# A minibinder against a helical face of a Deinococcus kinase

The binder covered a mostly helical surface of 2-amino-4-hydroxy-6-hydroxymethyldihydropteridine diphosphokinase from Deinococcus, where exposed aromatic rings lay beside a stretch rich in glutamate. All structures and binding effects here are computed, so they are plausible guesses rather than measurements.

Target sequence: MSLALIALGGNLGDVVSSFQFALDWLDELGTIQGKSSLYRTIPVGVVDAQEDYLNAVVSLETTLVPEELLEELLNIEHARGRERFIKNGARTLDLDLLAYDDLVLNTERLTLPHPRMWERAFVLKPLGDILPDWVHPLKGQKVWEAVSGLDLEGVELEAEVW

Starting binder, 78 residues: MDILEASKIARKLARQIAAENPNIEYKFLKIDDINDDPEGPRYTFKWFFKYNGKDYYAKIYVEEKGGIVKVKMEVFRL

The two are predicted to dock like this:
């Protein structure tokens, strides 16, 4: 068994429904060990009129190897994009594999830990909800330490339970 | 039957075949096509695996018609 960290993102609208669709699928792939609060990310300095982004992080205990898990995340995105297109037009669901235990991996298809996770407040803040003591295997820093030094402007709690 | 249920069926079949054949290495399952025909939805998956170190894929068709689930598989070498 291994612990995978997965980021969820999407535009406002049906986003909570999309996240729940992803969680239902992830429950078939393992056991969700942690689910963060839901955060709203407000675009700062954006000239385009776009809806706010919602973000969350989950931890999944799984027997799937990283490549297999990646393909399942892509399946979920594909299935949700197809389903939403049929009903209400296109909606975005983004699933990112952030980490897999303390594995450091760099292949054409997969870089672990995710190369931008440590720079993203909308990832680190929710990750801190569930795994404040997790240590980035390359940075050597705990999540809570990274969060405490991070500019959280534009990342707001949307819901503690969802 | 929706895509989540169809994926469970396809994955279970692929996992069982791999478990029964020690020369098969599972790898992963990918959605190929989603057809939501009201009379009978049909879902197609590609199951990528290795057999004796060589790459293959199987197309797995999962279809429900009249409350009956039908599954078909075709194997291809990469």
């Amino acid at each position: 068994m291994s612990l995978a960290l997965i980021a969820l993102g999407g535009n406002l609208g049906d986003v909570v429904s999309s996240f729940q669709f992803a969680l239902d699928w992830l429950d078939e792939l393992g056991t969700i060990q942690g689910k963060s609060s839901l955060y709203r990310t407000i675009p700062v300095g954006v000239v385009d009129a776009q809806e706010d982004y919602l973000n969350a992080v989950v931890s999944l205990e799984t027997t799937l190897v990283p490549e297999e898990l990646l393909e399942e995340l892509l399946n979920i995105e594909h299935a949700r994009g197809r389903e939403r297109f049929i009903k209400n037009g296109a909606r975005t669901l983004d699933l990112d594999l952030l980490a897999y235990d303390d594995l450091v991996l760099n292949t054409e298809r997969l870089t672990l830990p995710h190369p931008r996770m440590w720079e993203r407040a909308f990832v680190l803040k929710p990750l801190g909800d569930i795994l404040p003591d997790w240590v980035h295997p390359l940075k050597g820093q705990k999540v809570w330490e990274a969060v405490s030094g991070l500019d959280l402007e534009g990342v707001e709690l949307e819901a503690e339970v969802w | 039957m929706d895509i989540l249920e169809a994926s469970k069926i396809a994955r279970k079949l692929a996992r069982q075949i791999a478990a029964e054949n020690p020369n098969i290495e599972y790898k992963f399952l990918k959605i190929d096509d989603i057809n939501d025909d009201p009379e009978g939805p049909r879902y197609t998956f590609k199951w990528f695996f290795k057999y004796n170190g060589k790459d293959y894929y199987a197309k797995i068709y999962v279809e429900e018609k009249g409350g009956i689930v039908k599954v078909k598989m075709e194997v291809f070498r990469l």

The binder's first helix lay across the target's F21, W25 and E28, while its first strand ran along the target helix from E67 to R82. Each mutant was made from, and compared with, the best design so far, called the parent. Numbered positions always refer to the binder.

## Mutant 1

The changes were F to K at position 28 and K to R at position 30. The phenylalanine had rested on target E67, E68 and E71, while the lysine only grazed E71 and N75. The predicted effect on binding was strongly detrimental, and no reliable pose emerged. The ring may have supplied packing that opposite charge could not replace.

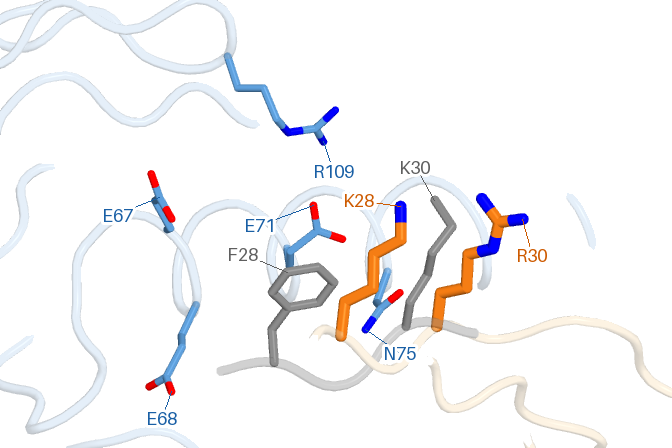
F to K at position 28 and K to R at position 30 near target E67, E68, E71 and N75, with old side chains gray, new ones orange and target residues blue. The close-ups each come from a single predicted structure, whose polar contacts are dashed; the text follows the consensus of the predictions, so the two can differ.

## Mutant 2

F to K at position 28 came with I to M at position 34, removing the ring from those glutamates and an isoleucine that touched target R82 through side chain and backbone. Predicted affinity decreased. The lysine packed only against E71 and sat near the target's R109, which probably repelled it. The methionine traded R82 for H78 and A79.

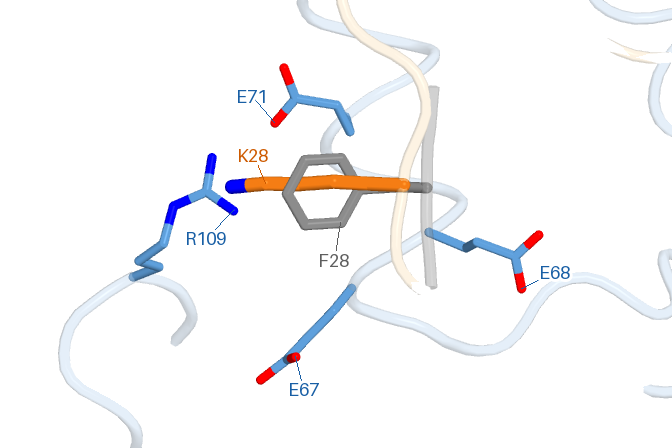
F to K at position 28, with target E67, E68, E71 and R109.

## Mutant 3

S to A at position 7 and R to F at position 11 replaced a serine against target W25 and an arginine salt-bridged to E72. With both present, the binder's hold was expected to loosen sharply, and its placement became uncertain. Phenylalanine cannot pair with a carboxylate, which may have contributed.

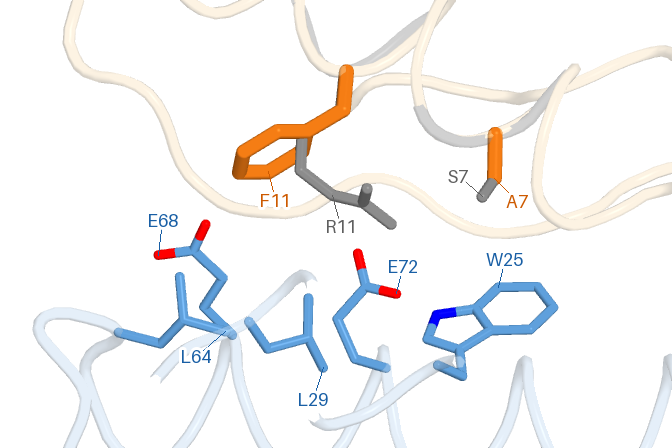
Changes at positions 7 (S to A) and 11 (R to F), overlaid on the parent's pose near target W25 and E72.

## Mutant 4

This mutant combined I to M at position 3, R to L at position 15 and F to W at position 28. The old residues had, respectively, packed against target F21, W25 and A79, paired with E68, and covered E67, E68 and E71. The computed effect was very unfavorable, with no dependable pose. A lost charge pair or an oversized ring could have been responsible.

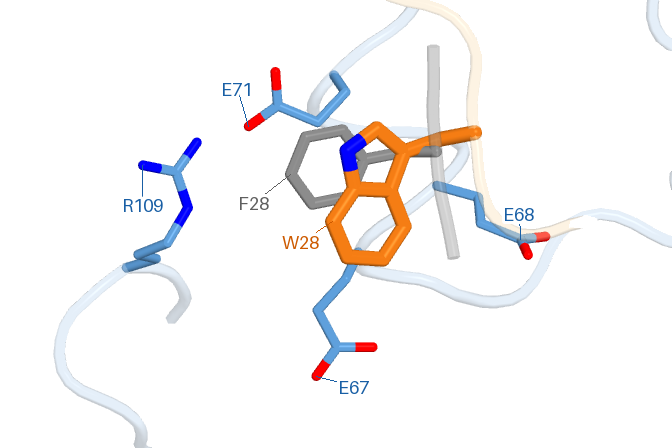
F to W at position 28, with target E67, E68, E71 and R109.

## Mutant 5

The changes were S to Y at position 7, F to Y at position 28 and I to W at position 34, whose old residues touched target W25, the glutamates around E68, and R82, respectively. Predicted affinity stayed about the same, and the parent was retained.

Binder Y7 packed against W25 and hydrogen-bonded to E72, while binder R11 lost its salt bridge to E72. Binder Y28 touched only E71, W34 kept the contacts with R82, and D33 gained a salt bridge to that arginine. Gains and losses plausibly cancelled.

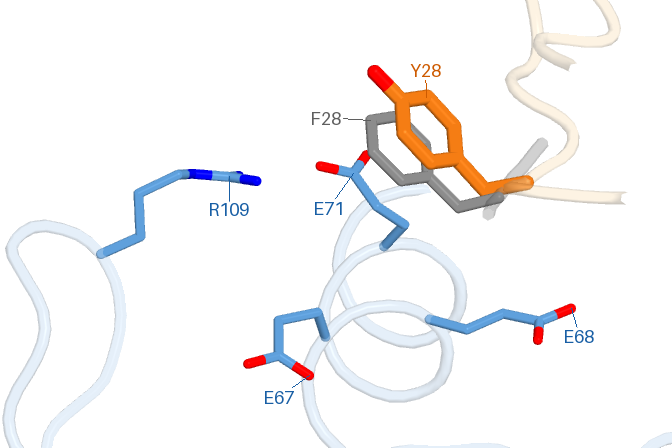
F to Y at position 28, with target E67, E68, E71 and R109.

## Mutant 6

F to Y at position 28, on target E67, E68 and E71, was paired with K to L at position 46, a second-strand site without stable target contact. The binder's hold was predicted to tighten, and both changes were carried forward. The tyrosine preserved the ring's contacts and the leucine made none, so contacts did not explain the gain. A hydroxyl may suit this polar surface, or the leucine may have steadied the binder's sheet.

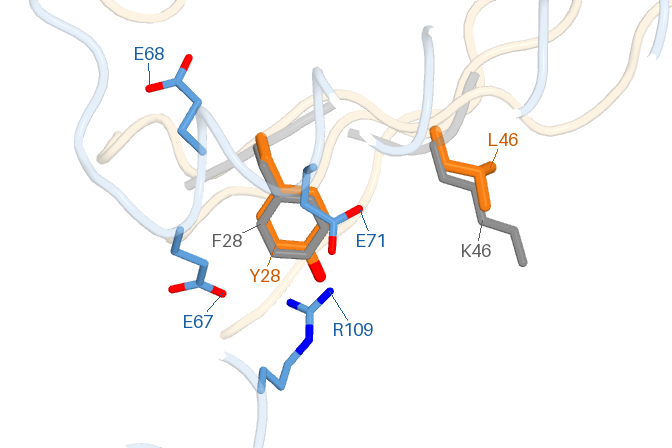
F to Y at position 28 and K to L at position 46, with target E67, E68, E71 and R109.

## Mutant 7

R to K at position 11 altered the partner of target E72, and Y to Q at position 28 removed the ring from the glutamates. The modelled effect was severely detrimental, leaving no trustworthy pose. Since lysine kept the charge, the likelier costs were arginine's reach and hydrogen bonding, or the ring's broad face.

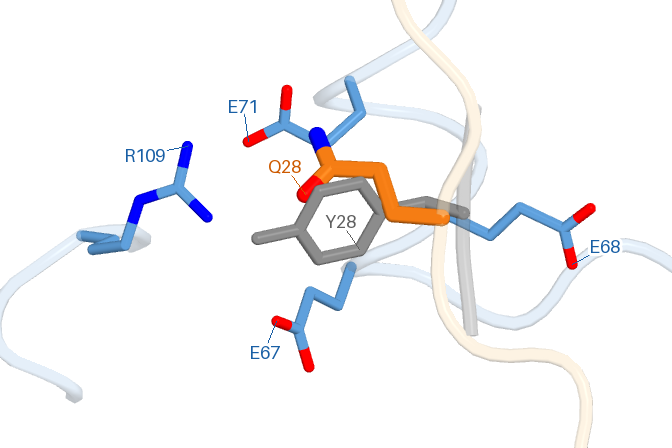
Y to Q at position 28, overlaid on the parent's pose near target E67, E68 and E71.

## Mutant 8

Here the changes were S to L at position 7, R to Q at position 11 and I to V at position 34, sites that touched target W25, E72 and R82, respectively. Predicted affinity fell steeply, and the binder could not be placed reliably. Position 7 had already accommodated tyrosine, so I would suspect the missing arginine before leucine's bulk.

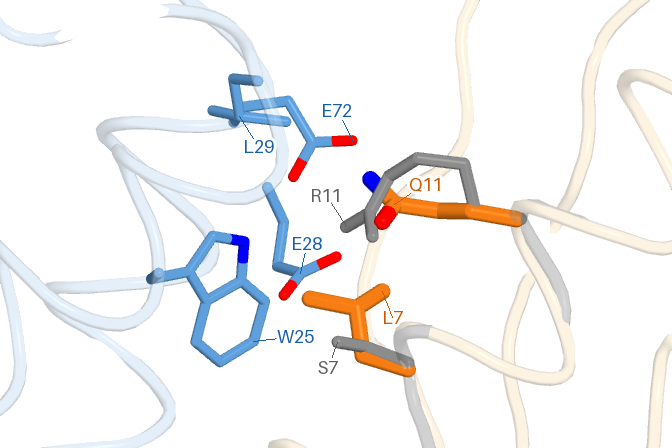
Changes at positions 7 (S to L) and 11 (R to Q), overlaid on the parent's pose near target W25 and E72.

## Mutant 9

S to A at position 7, against target W25, accompanied K to E at position 54, a third-strand site with no persistent target contact. The hold was expected to tighten, and this became the parent. The alanine still packed against W25, and the glutamate gained no partner. Alanine favors helices and suits an aromatic face, though either change could have helped. Its presence here also shifted suspicion in mutant 3 toward position 11.

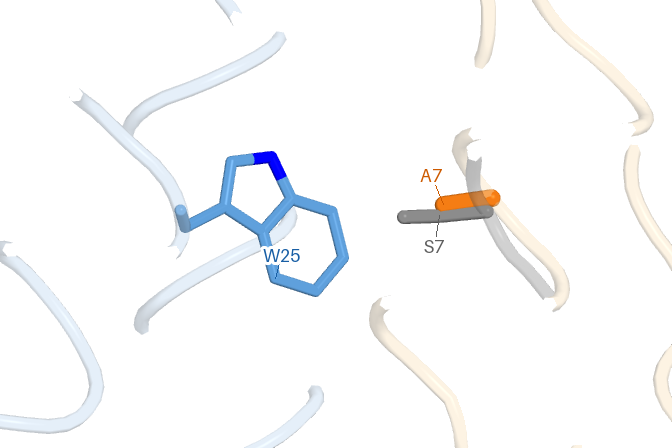
S to A at position 7, with target W25.

## Mutant 10

The changes were L to M at position 4, Y to K at position 28 and K to Y at position 30. The leucine had packed against target D24 and W25, the tyrosine against E68 and E71, and the lysine had brushed E71 and N75. The predicted effect was strongly detrimental, with no convincing pose. Lysine at position 28 was again a suspect, though never tested alone.

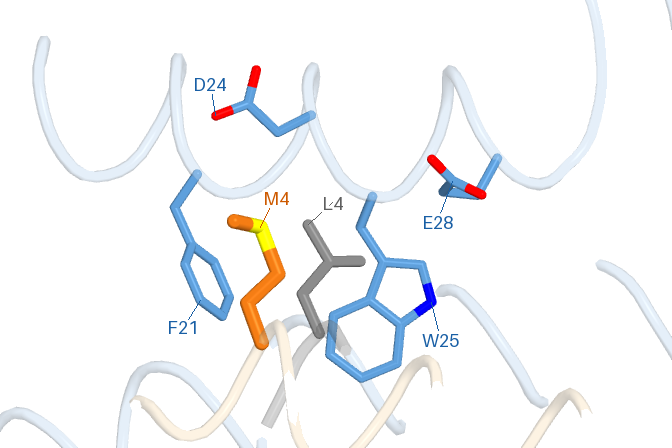
L to M at position 4, with target F21, D24, W25 and E28.

## Mutant 11

This mutant carried R to L at position 11, L to R at position 29 and I to Y at position 34. The arginine had touched the target's L29 and paired with E72, while the other sites made backbone hydrogen bonds to N75 and R82, respectively. Computed affinity dropped greatly, and the pose became unreliable. Backbone bonds need no particular side chain, so losing binder R11 was a plausible cause, as was disturbing the strand.

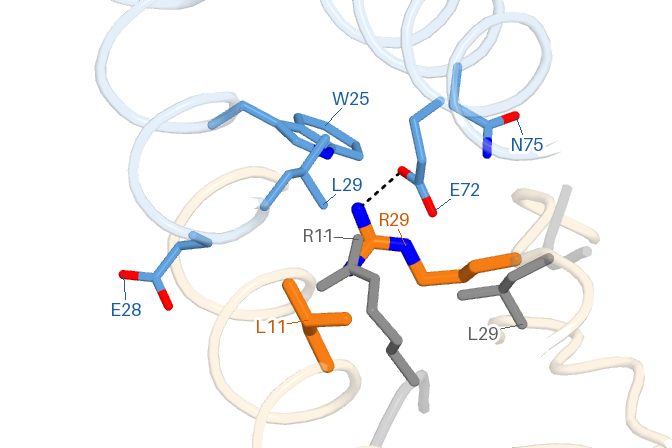
R to L at position 11 and L to R at position 29, with target W25, L29, E72 and N75.

## Mutant 12

I to Q at position 3 and Y to F at position 26 replaced residues packed against target F21, W25 and A79, and against E68, respectively. The hold was predicted to loosen greatly. The glutamine kept W25 and A79 but lost F21, whereas the phenylalanine still touched E68. Binder D33 gained a salt bridge to R82. An amide probably suited the hydrophobic patch poorly, though the missing hydroxyl could also have mattered.

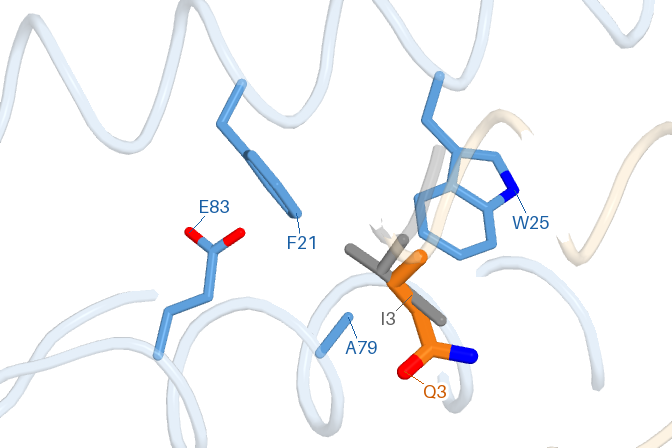
I to Q at position 3, with target F21, W25 and A79.

## Mutant 13

I to Y at position 3, on that same patch, came with L to F at position 29, whose backbone bonded to target N75. The computed effect was heavily detrimental, and no clear pose remained. The patch may fit a compact, branched side chain best, or the new phenylalanine may have disturbed the strand.

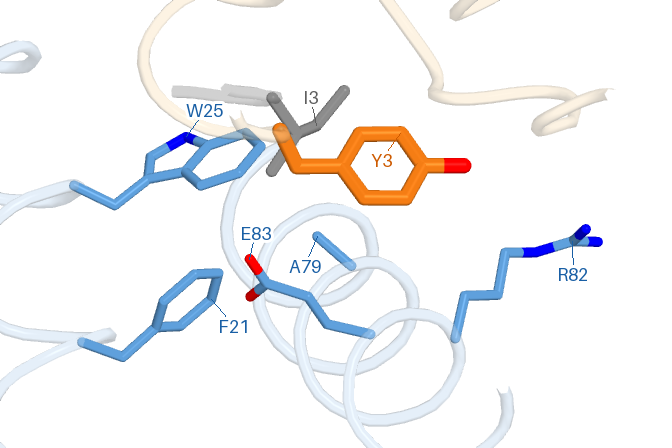
I to Y at position 3, with target F21, W25 and A79.

## Mutant 14

A to E at position 7 and R to S at position 15 replaced an alanine against target W25 and an arginine paired with E68. Predicted affinity decreased sharply, with no credible pose. Both changes made the helix more negative opposite an acidic surface, which probably promoted repulsion.

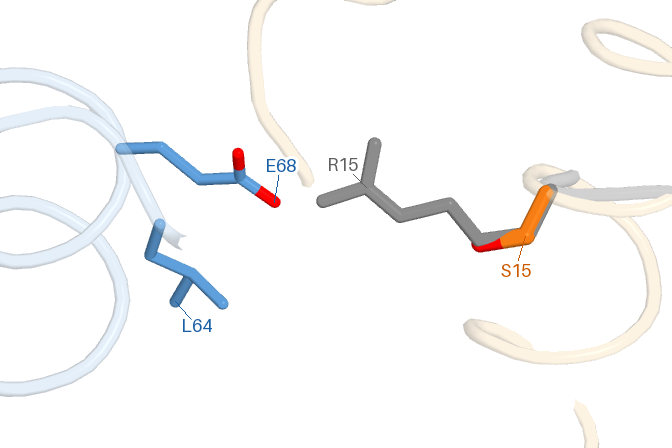
R to S at position 15, overlaid on the parent's pose near target L64 and E68.

## Mutant 15

The changes were G to N at position 40, in a loop, and F to Y at position 48 and K to L at position 50, in the second strand. None of the old residues consistently touched the target. The hold was expected to tighten, and all were carried forward. The new residues made no steady contacts either, so any benefit was presumably indirect, perhaps through the binder's fold.

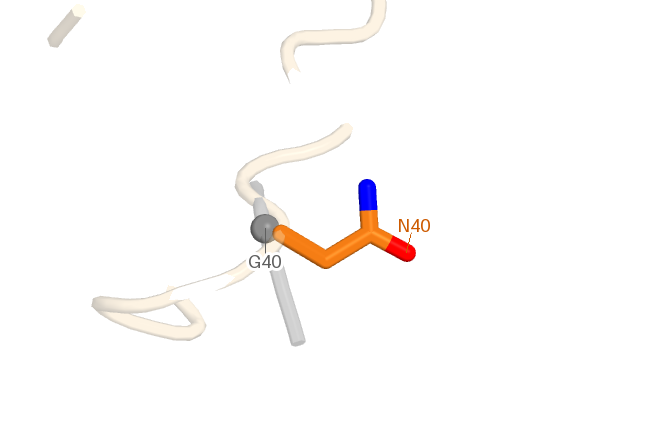
G to N at position 40, with no target residue close enough to draw.

## Mutant 16

L to S at position 4 and Y to A at position 28 shortened side chains that had packed against target D24 and W25, and against E68 and E71, respectively. The predicted effect was very unfavorable. The serine touched F21 and W25, and the alanine only E71. Binder K30 settled against E71, but binder I3 lost F21 and W25, and I34 lost A79. Removing bulk apparently let the binder shift.

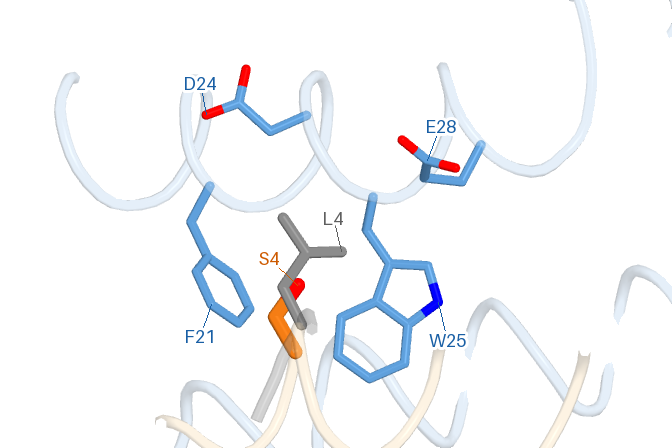
L to S at position 4, with target F21, D24, W25 and E28.

## What this target wants

The best design was mutant 15, with a confidently modelled interface and predicted binding far better than the start's. It carried the changes from mutants 6, 9 and 15.

Final sequence: MDILEAAKIARKLARQIAAENPNIEYKYLKIDDINDDPENPRYTFLWYFLYNGEDYYAKIYVEEKGGIVKVKMEVFRL

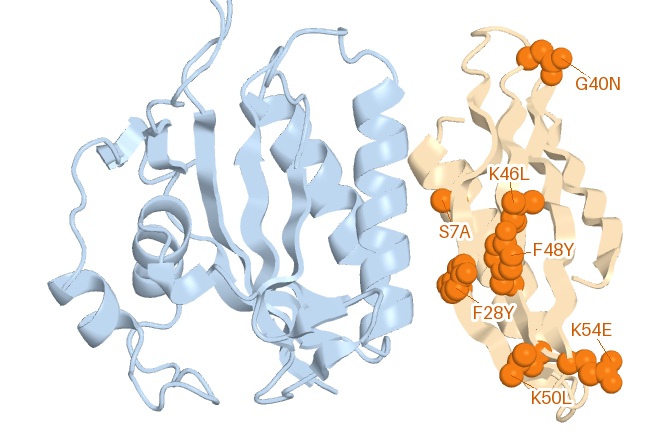
The final complex, with the target pale blue, the binder pale orange and side chains that differ from the start as orange spheres.

Because changes always came in groups, individual preferences remain inferences. The predictions favored aliphatic side chains on the patch around target W25: isoleucine at position 3, leucine at 4 and alanine at 7. They favored positive residues along the same helix, with binder K8, R11 and R15 pairing with target E28, E72 and E68, respectively.

On the strand, they favored tyrosines at positions 26 and 28 lying against the glutamates, backbone hydrogen bonds from positions 29 and 31 to target N75, and isoleucines at 31 and 34 packing around A79. Changes outside the interface featured in every predicted gain and were worth exploring.

The predictions argued against replacing binder I3, R11 or R15, shrinking L4, or putting a non-aromatic residue at position 28, including lysine, whose charge lay near the target's R109.